# Side-chain swaps in a nanobody designed against an Elizabethkingia DUF3347 protein

The target was a DUF3347 domain-containing protein from Elizabethkingia.

Target sequence: MLQSTVDNVQTKKQTQTPFSVKEIISSYLSIKNALTKDDGEASAEAAKRLFETLENTNKDTLDQEKKSIFIDIYESMRENADHISTNAGNVEHQREHFALLSRDINDLTDSFGTADLKLYLDFCPMYNKQKGAVWISEKKEIINPYYGPKMSDCGSVKKEL

Starting nanobody, numbered sequentially rather than by an antibody scheme: QVQLVESGGGSVQAGGSLRLSCAASGYTFRSYLMGWFRQAPGKEREGVAALITDVGEAYYADSVKGRFTVSLDNAKNTVYLQMNSLKPEDTALYYCAAVESPFPYWDDKDDYDYWGQGTQVTVSA

Predicted starting complex, target first:
């Protein structure tokens, strides 16, 4: 019967991954996609999921070197997710923390991989008085999360992750 | 404990080339911006070139655009400045600098957190 083979494979994978890069990246992408639409409520809701994922991560299963790297990134991700999740009424404040979070996610993928997701590192040079900001996207098309519909095509793909 | 160490300076005749290196030592940190400044005697330190480390986007002073190229080797934690078609007015002490905080102005020396000791570049007529 095909049933028993499928069940065994799925059960074994589920119990052996206490740290989930894919869930972190997926929640980040939901924040990004909400901000492309100026949707502060959806952004906050996605950031709450990210914050909860981070709070529930068991860091003690990583070896000492990876644990040290993760802790630095984790603290920053957690703080930025919290600010986004508690500021649904202020999309501009959410975007400030989203810029910092985007750097955190880039650091995460550099150290822990992309969990088999096809991702792009994007850059808009105009954001924040022309200081610029990065973000990560699952689409090659530029849809800017910092300006939303006002200037959705600001930016370019700089690197495939 | 971030330390920046420049190398590659020296003397060259006008029209020549030099390649400066800036190695970061200690912990590997993910600065937002790494760059090069220069200071000629009696003048203020001025921005020459910089790049955003995450994406490699580069900025140049007008006086060096087309002649200088900044680049990053992540594996060696090293930033380079390739200087071609050197002119006597390029003579200066060249400093490597880095910013931890996001959103610096690339050519504002007051936005940079870490500095090297400098390497002398001298271009004879």
């Amino acid at each position: 019967m095909l049933q028993s083979t499928v069940d065994n494979v799925q059960t074994k994978k589920q119990t052996q991954t206490p740290f989930s890069v894919k869930e972190i990246i997926s929640s980040y992408l939901s924040i990004k996609n909400a901000l492309t639409k100026d949707d502060g409520e959806a952004s906050a809701e996605a950031a709450k999921r990210l914050f909860e994922t981070l709070e529930n991560t068991n860091k003690d299963t990583l070896d000492q070197e990876k644990k040290s790297i993760f802790i630095d990134i984790y603290e920053s991700m957690r703080e930025n997710a919290d600010h986004i999740s508690t500021n649904a009424g202020n999309v501009e404040h959410q975007r400030e923390h989203f810029a910092l979070l985007s750097r955190d996610i880039n650091d995460l993928t550099d150290s822990f991989g992309t969990a088999d997701l096809k991702l792009y590192l994007d850059f808009c040079p105009m954001y924040n008085k022309q200081k610029g900001a990065v973000w990560i996207s699952e689409k090659k098309e530029i849809i800017n999360p910092y300006y939303g519909p006002k200037m959705s095509d600001c930016g370019s793909v700089k690197k495939e992750l | 404990q971030v330390q920046l160490v420049e190398s590659g300076g020296g003397s060259v005749q006008a029209g020549g080339s030099l390649r400066l290196s800036c190695a970061a030592s200690g912990y590997t940190f993910r600065s937002y911006l790494m760059g090069w400044f220069r200071q000629a005697p009696g003048k203020e330190r001025e921005g020459v070139a910089a790049l955003i480390t995450d994406v490699g986007e580069a900025y140049y002073a007008d006086s060096v655009k087309g002649r200088f190229t900044v680049s990053l080797d992540n594996a060696k934690n090293t930033v380079y400045l390739q200087m071609n078609s050197l002119k006597p007015e390029d003579t200066a002490l060249y400093y490597c600098a880095a910013v931890e905080s996001p959103f610096p102005y690339w050519d504002d020396k007051d936005d940079y957190d870490y500095w090297g000791q400098g390497t002398q570049v001298t271009v004879s007529a």

All structures and binding effects described here were computed, and none was measured.

## R30D

For R30D, predicted binding to the target was lower than for the starting design. In CDR1, R30 had packed against the target's helical D107, formed a salt bridge with it and made a backbone hydrogen bond to the target's R103. The variant could not be docked with confidence, so its contacts were uncertain. Placing an acid where a base had paired with D107 probably turned attraction into repulsion. The starting design remained the current lead.

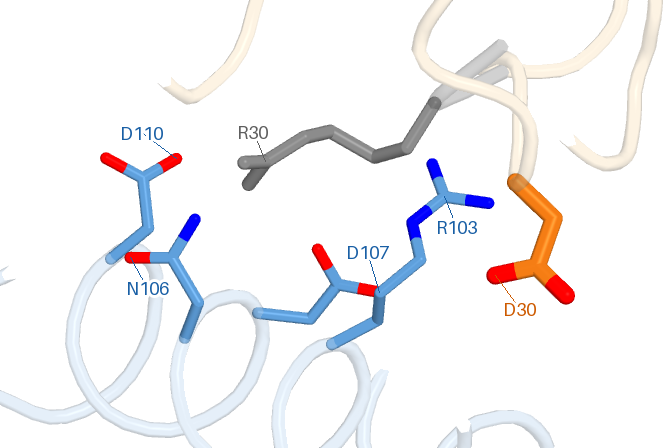
R30D laid onto the starting pose near target R103, N106, D107 and D110, with the old side chain in gray, the new one in orange and target residues in blue. In every panel, a dashed line is a polar contact in that particular model; the text goes by what most predictions agree on, which may be fewer bonds.

## Y32W+P102I

After Y32W+P102I, the predicted affinity was higher. Y32 in CDR1 had rested only on the target's R103, whereas the larger tryptophan also reached its F123, G132, A133 and V134. In CDR3, P102 had lain against the target's L100, but the isoleucine found no stable partner. The binder's F103 gained packing on target R103, while R30 lost its packing on D107. The indole's reach across a largely nonpolar surface was a plausible source of the gain, although neither swap was tested alone. Both were carried forward.

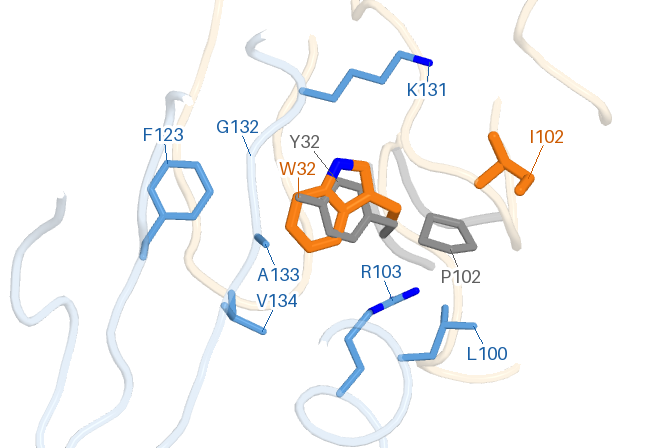
Y32W+P102I with target L100, R103, F123 and the stretch from K131 to V134.

## Y105D

Y105D was predicted to be favorable for binding. The CDR3 tyrosine had packed against K131 in a target loop, and the aspartate formed a salt bridge with it instead, suggesting that this lysine was better served by an opposite charge than by a ring. Nearby, the binder's I102 settled onto the target's A99 and L100, and its F103 exchanged target R103 for Y127. This variant became the current lead.

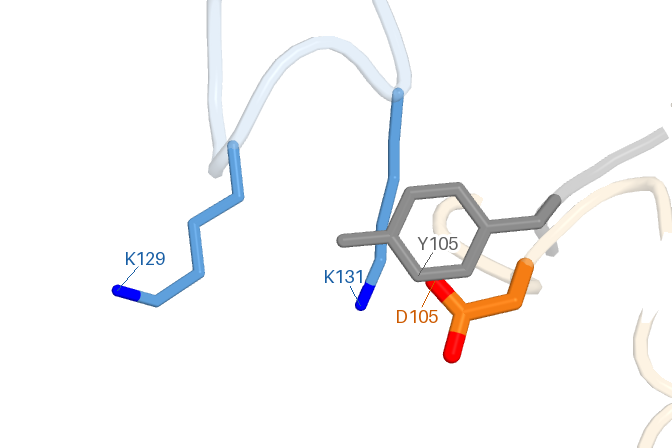
Y105D beside the target lysines K129 and K131.

## P104A

According to the prediction, P104A made the binder much worse at holding the target. The CDR3 proline had only grazed the target's K131, and the variant yielded no reliable pose. So marginal a contact did not explain the drop. Proline restricts the backbone, and its removal may have unsettled the loop in this particular sequence. The current lead was retained.

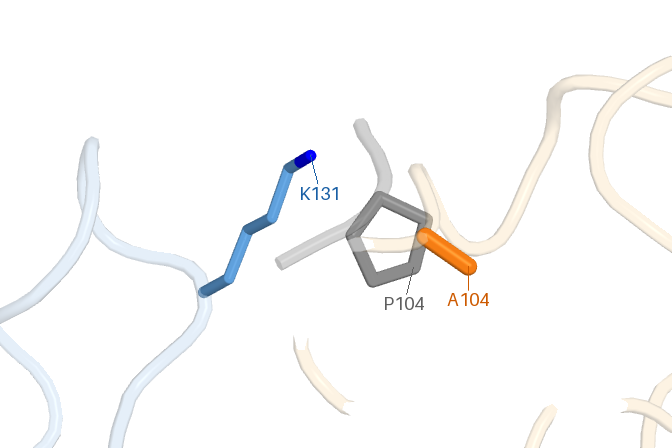
P104A near target K131.

## T28K+I102A

For T28K+I102A, computed binding was lower. T28 in CDR1 had scarcely reached the target's D72, and the lysine formed a salt bridge with it. In CDR3, shortening I102 to alanine preserved contact with target L100 but gave up A99. The lost nonpolar packing may have outweighed the new ion pair, since exposed salt bridges often contribute little, but the two effects could not be separated. Neither swap was kept.

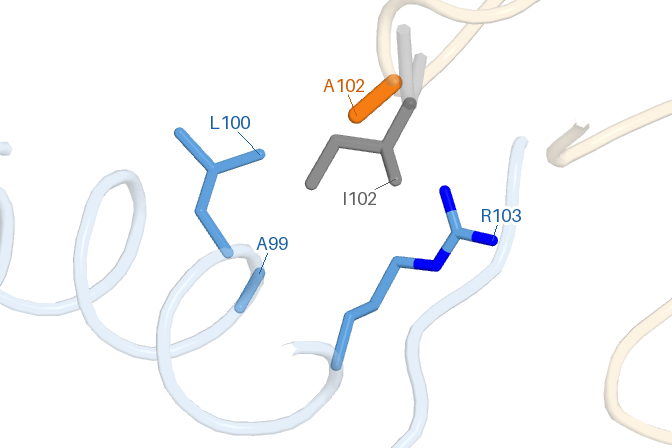
The I102A swap beside target A99, L100 and R103.

## E100Q+D105L

After E100Q+D105L, the predicted affinity was far lower, and the complex could not be modelled confidently. Both swaps removed a negative charge from CDR3. The binder's E100 had made a backbone hydrogen bond to target R103, and D105 had paired with target K131. Leucine could not supply that salt bridge, and the loop as a whole probably became less complementary to these basic residues. The share due to each swap was unknown, and both were discarded.

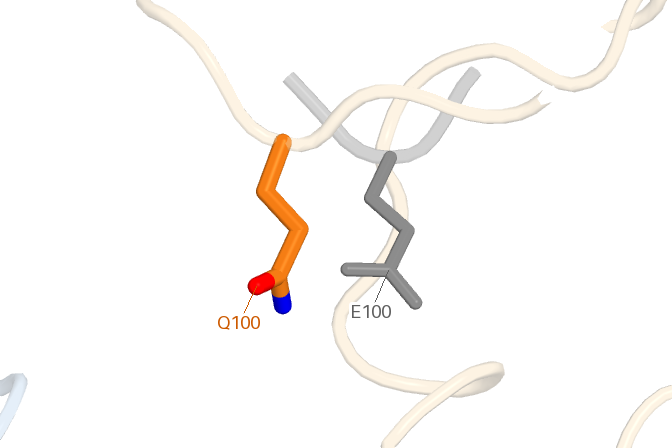
The E100Q swap, with no target residue close enough to be drawn.

## V99T+P104A

V99T+P104A was favorable for predicted binding. Neither valine nor threonine at binder position 99 in CDR3 held a lasting contact with the target, and A104 brushed the target's K131 much as the proline had. The binder's F103 even lost its packing on target Y127 and K131, so the contacts offered no explanation. P104A alone had fared poorly on the same background, which meant that its effect depended on position 99, perhaps through the conformation of the loop. The pair entered the current lead.

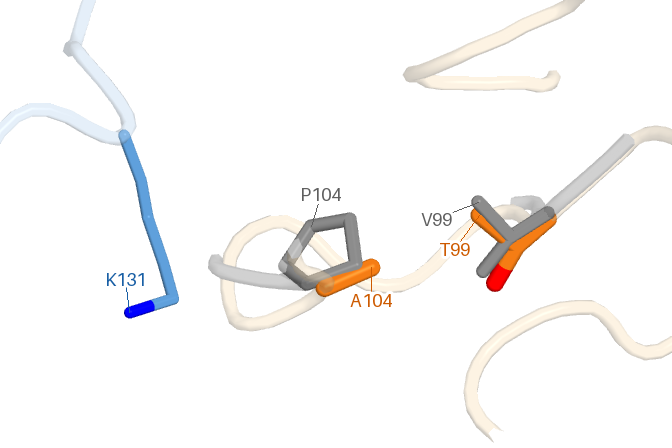
V99T+P104A with target K131.

## S31I+T53I

According to the prediction, S31I+T53I made the binder better at holding the target. S31 in CDR1 had made a backbone hydrogen bond to target R103, which I31 merely grazed. In CDR2, the faint contact of T53 with the same arginine disappeared. The gains lay elsewhere in CDR1, where Y27 formed a hydrogen bond with the target's D72 and F29 packed on its I69 and I73. The isoleucines thus seemed to act indirectly, possibly by seating CDR1 against this helix. Both were carried forward.

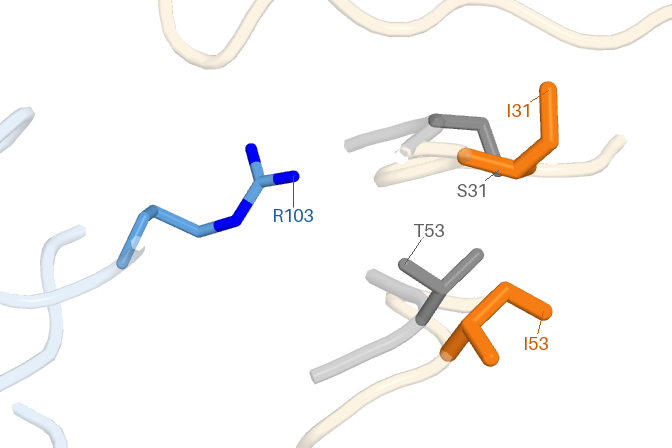
S31I+T53I near target R103.

## F29Y+R30A

For F29Y+R30A, predicted binding was much lower. The binder's F29 had packed on target I69, I73 and D107, whereas the tyrosine made only a hydrogen bond to D72, and the binder's Y27 lost its own bond to that residue. A30 kept the backbone hydrogen bond to target R103 and removed a like charge from its vicinity, but forfeited the salt bridges to target D104 and D107.

New backbone hydrogen bonds, from binder I31 to target R103 and from binder I102 to target N128, evidently did not compensate. Either the lost hydrophobic packing or the lost charge pairing could have dominated, and the latter agreed with the result for R30D. The current lead was unchanged.

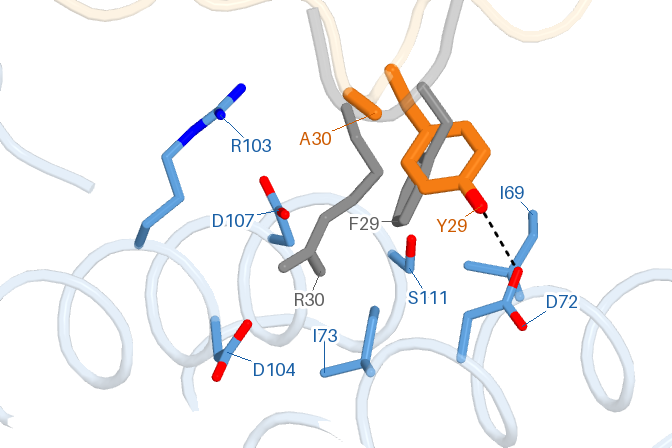
F29Y+R30A among target I69, D72, I73, R103, D104, D107 and S111.

## Y59G+I102W

After Y59G+I102W, the computed affinity was far lower. Y59 in CDR2 had lightly touched the target's F123 and K131, and glycine reached neither. In CDR3, W102 retained target A99 and L100, gave up R103 and spread onto Y127, N128 and A133, while the binder's F103 gained a backbone hydrogen bond to K131. The broader contact did not account for the decline. The bulky indole may have strained the fit, or glycine may have loosened the support for CDR2. Neither swap was adopted.

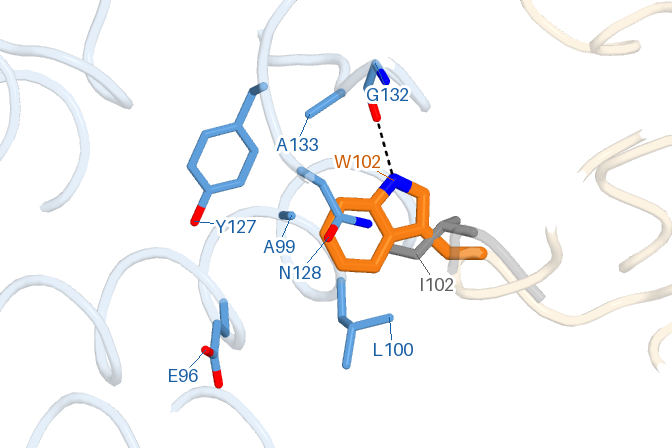
The I102W swap with target E96, A99, L100, Y127, N128, G132 and A133.

## Y27D+A104G

Y27D+A104G was predicted to be strongly unfavorable for binding. In CDR1, the short aspartate lost the hydrogen bond that Y27 had made to target D72, whose charge would also be expected to repel it. G104 skimmed target K131 as the alanine had, but probably made CDR3 more flexible. The binder's V55 also lost contact with target L121. Hydrogen bonds appeared from binder R30 to target S76, from Y59 to the K131 backbone and from the I102 backbone to N128, without rescuing the variant. The current lead stood.

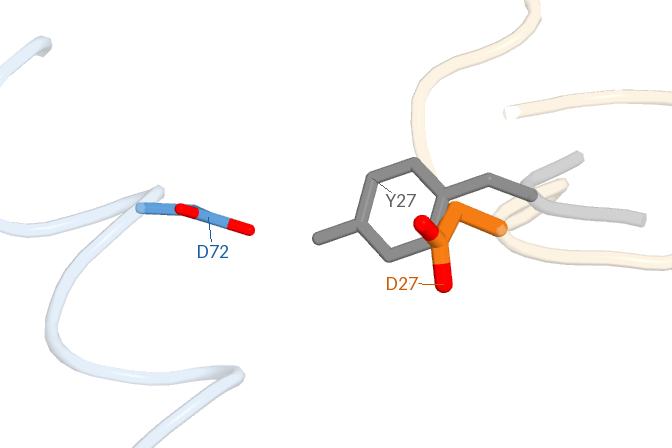
The Y27D swap beside target D72.

## D54A

According to the prediction, D54A made the binder better at holding the target. This CDR2 aspartate had formed a salt bridge with target R103 in the starting design, but in the current lead it no longer did so and still lay close to the like-charged D107. Alanine made only glancing contacts with the target's N106, L121 and K159, and the binder's R30 gained a hydrogen bond to target S76. Relief of charge repulsion was the likeliest explanation. The swap was carried forward.

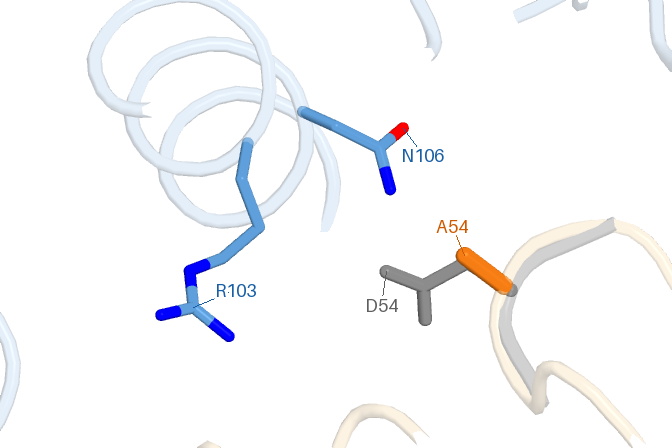
D54A near target R103 and N106.

## V55L+F103Y

For V55L+F103Y, predicted binding was lower. In CDR2, leucine kept the valine's packing on the target's strand residues L121, F123 and K158 and added V134. In CDR3, tyrosine kept the phenylalanine's packing on target L100 and N128 and added a hydrogen bond to the backbone of target E96. The contacts therefore did not explain the loss, though crowding or the cost of stripping water from the hydroxyl might have contributed. The current lead was retained.

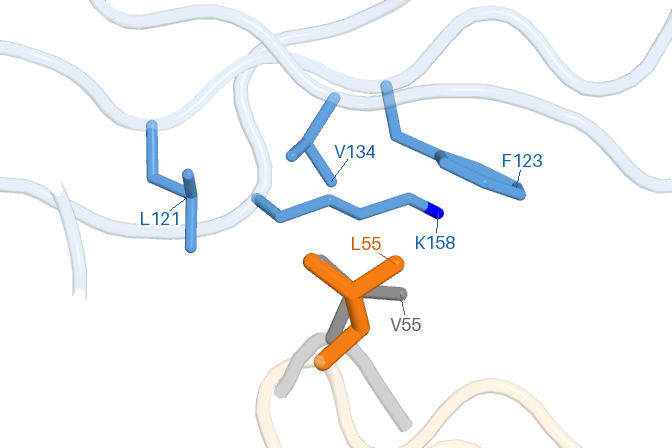
The V55L swap against target L121, F123, V134 and K158.

## E57Y+F103E

After E57Y+F103E, the predicted affinity was about the same. In CDR2, Y57 stayed on the target's F123 and traded the salt bridge to K158 for packing on P125. In CDR3, E103 replaced packing on target L100 and N128 with a hydrogen bond to N128 and a backbone hydrogen bond to K131. The binder's Y59 gained a bond to the target's Q130 backbone, while R30 lost its bond to S76. Either both positions were tolerant or their effects cancelled. The variant was not adopted.

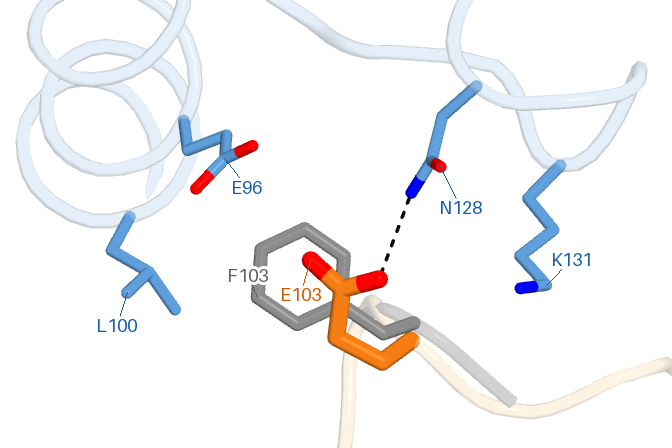
The F103E swap with target E96, L100, N128 and K131.

## Y59V

Y59V was approximately neutral for predicted binding. By this stage Y59 in CDR2 formed a hydrogen bond with the backbone of target K131, and valine made no persistent contact. Meanwhile the binder's F29 gained packing on target S111, and its E57 on K158. The tyrosine's bond appeared dispensable or readily offset, so its loss alone was unlikely to explain the result for Y59G+I102W. The current lead kept Y59.

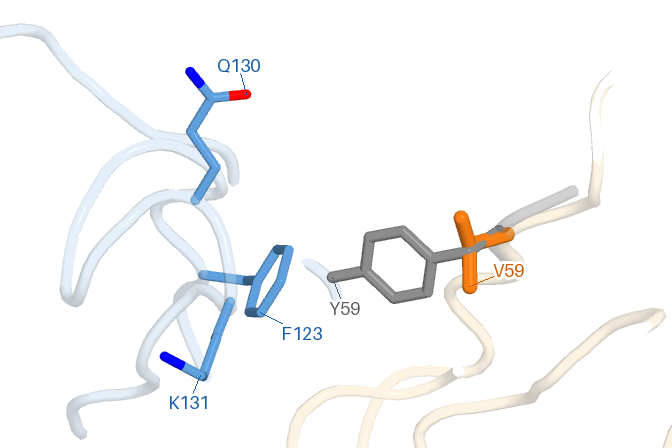
Y59V near target F123, Q130 and K131.

## The design combining S31I+Y32W+T53I+D54A+V99T+P102I+P104A+Y105D

The best design overall was the one obtained with D54A. Its interface was modelled with confidence, and its predicted binding was far better than that of the starting nanobody.

Final sequence: QVQLVESGGGSVQAGGSLRLSCAASGYTFRIWLMGWFRQAPGKEREGVAALIIAVGEAYYADSVKGRFTVSLDNAKNTVYLQMNSLKPEDTALYYCAATESIFADWDDKDDYDYWGQGTQVTVSA

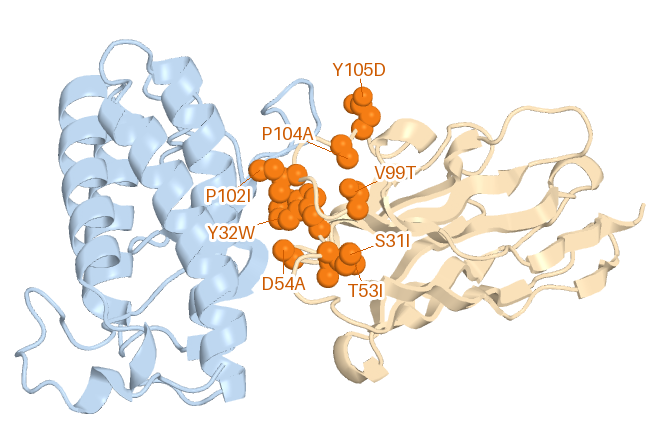
The final complex, with the target in pale blue, the binder in pale orange and side chains differing from the start as orange spheres.

Along the target's helices, the predictions favored a positive charge at binder position 30, facing D104 and D107, and no acid at position 54 once its salt bridge had gone. The preferred CDR1 also offered a hydrogen-bonding tyrosine at 27 to target D72, a nonpolar ring at 29 to I69 and I73, and a large aromatic at 32 spanning R103 and V134. On the target's strands, binder I52, V55 and E57 covered F123, with V55 also reaching L121 and E57 pairing with K158.

In CDR3, the predictions favored a medium-sized hydrophobic residue at 102 against target A99 and L100, an acid at 105 opposite K131, and retention of E100 near target R103. Alanine at 104 was favored only alongside T99, while positions 57, 59 and 103 appeared to allow some variation. The changes to avoid were acids facing the target's aspartates, loss of the charge pairs at 30 and 105 and, more tentatively, glycine substitutions or extra bulk at 55 and 102. Since several of these preferences rested on paired swaps, they remained provisional, and added contacts alone were a poor guide to predicted binding.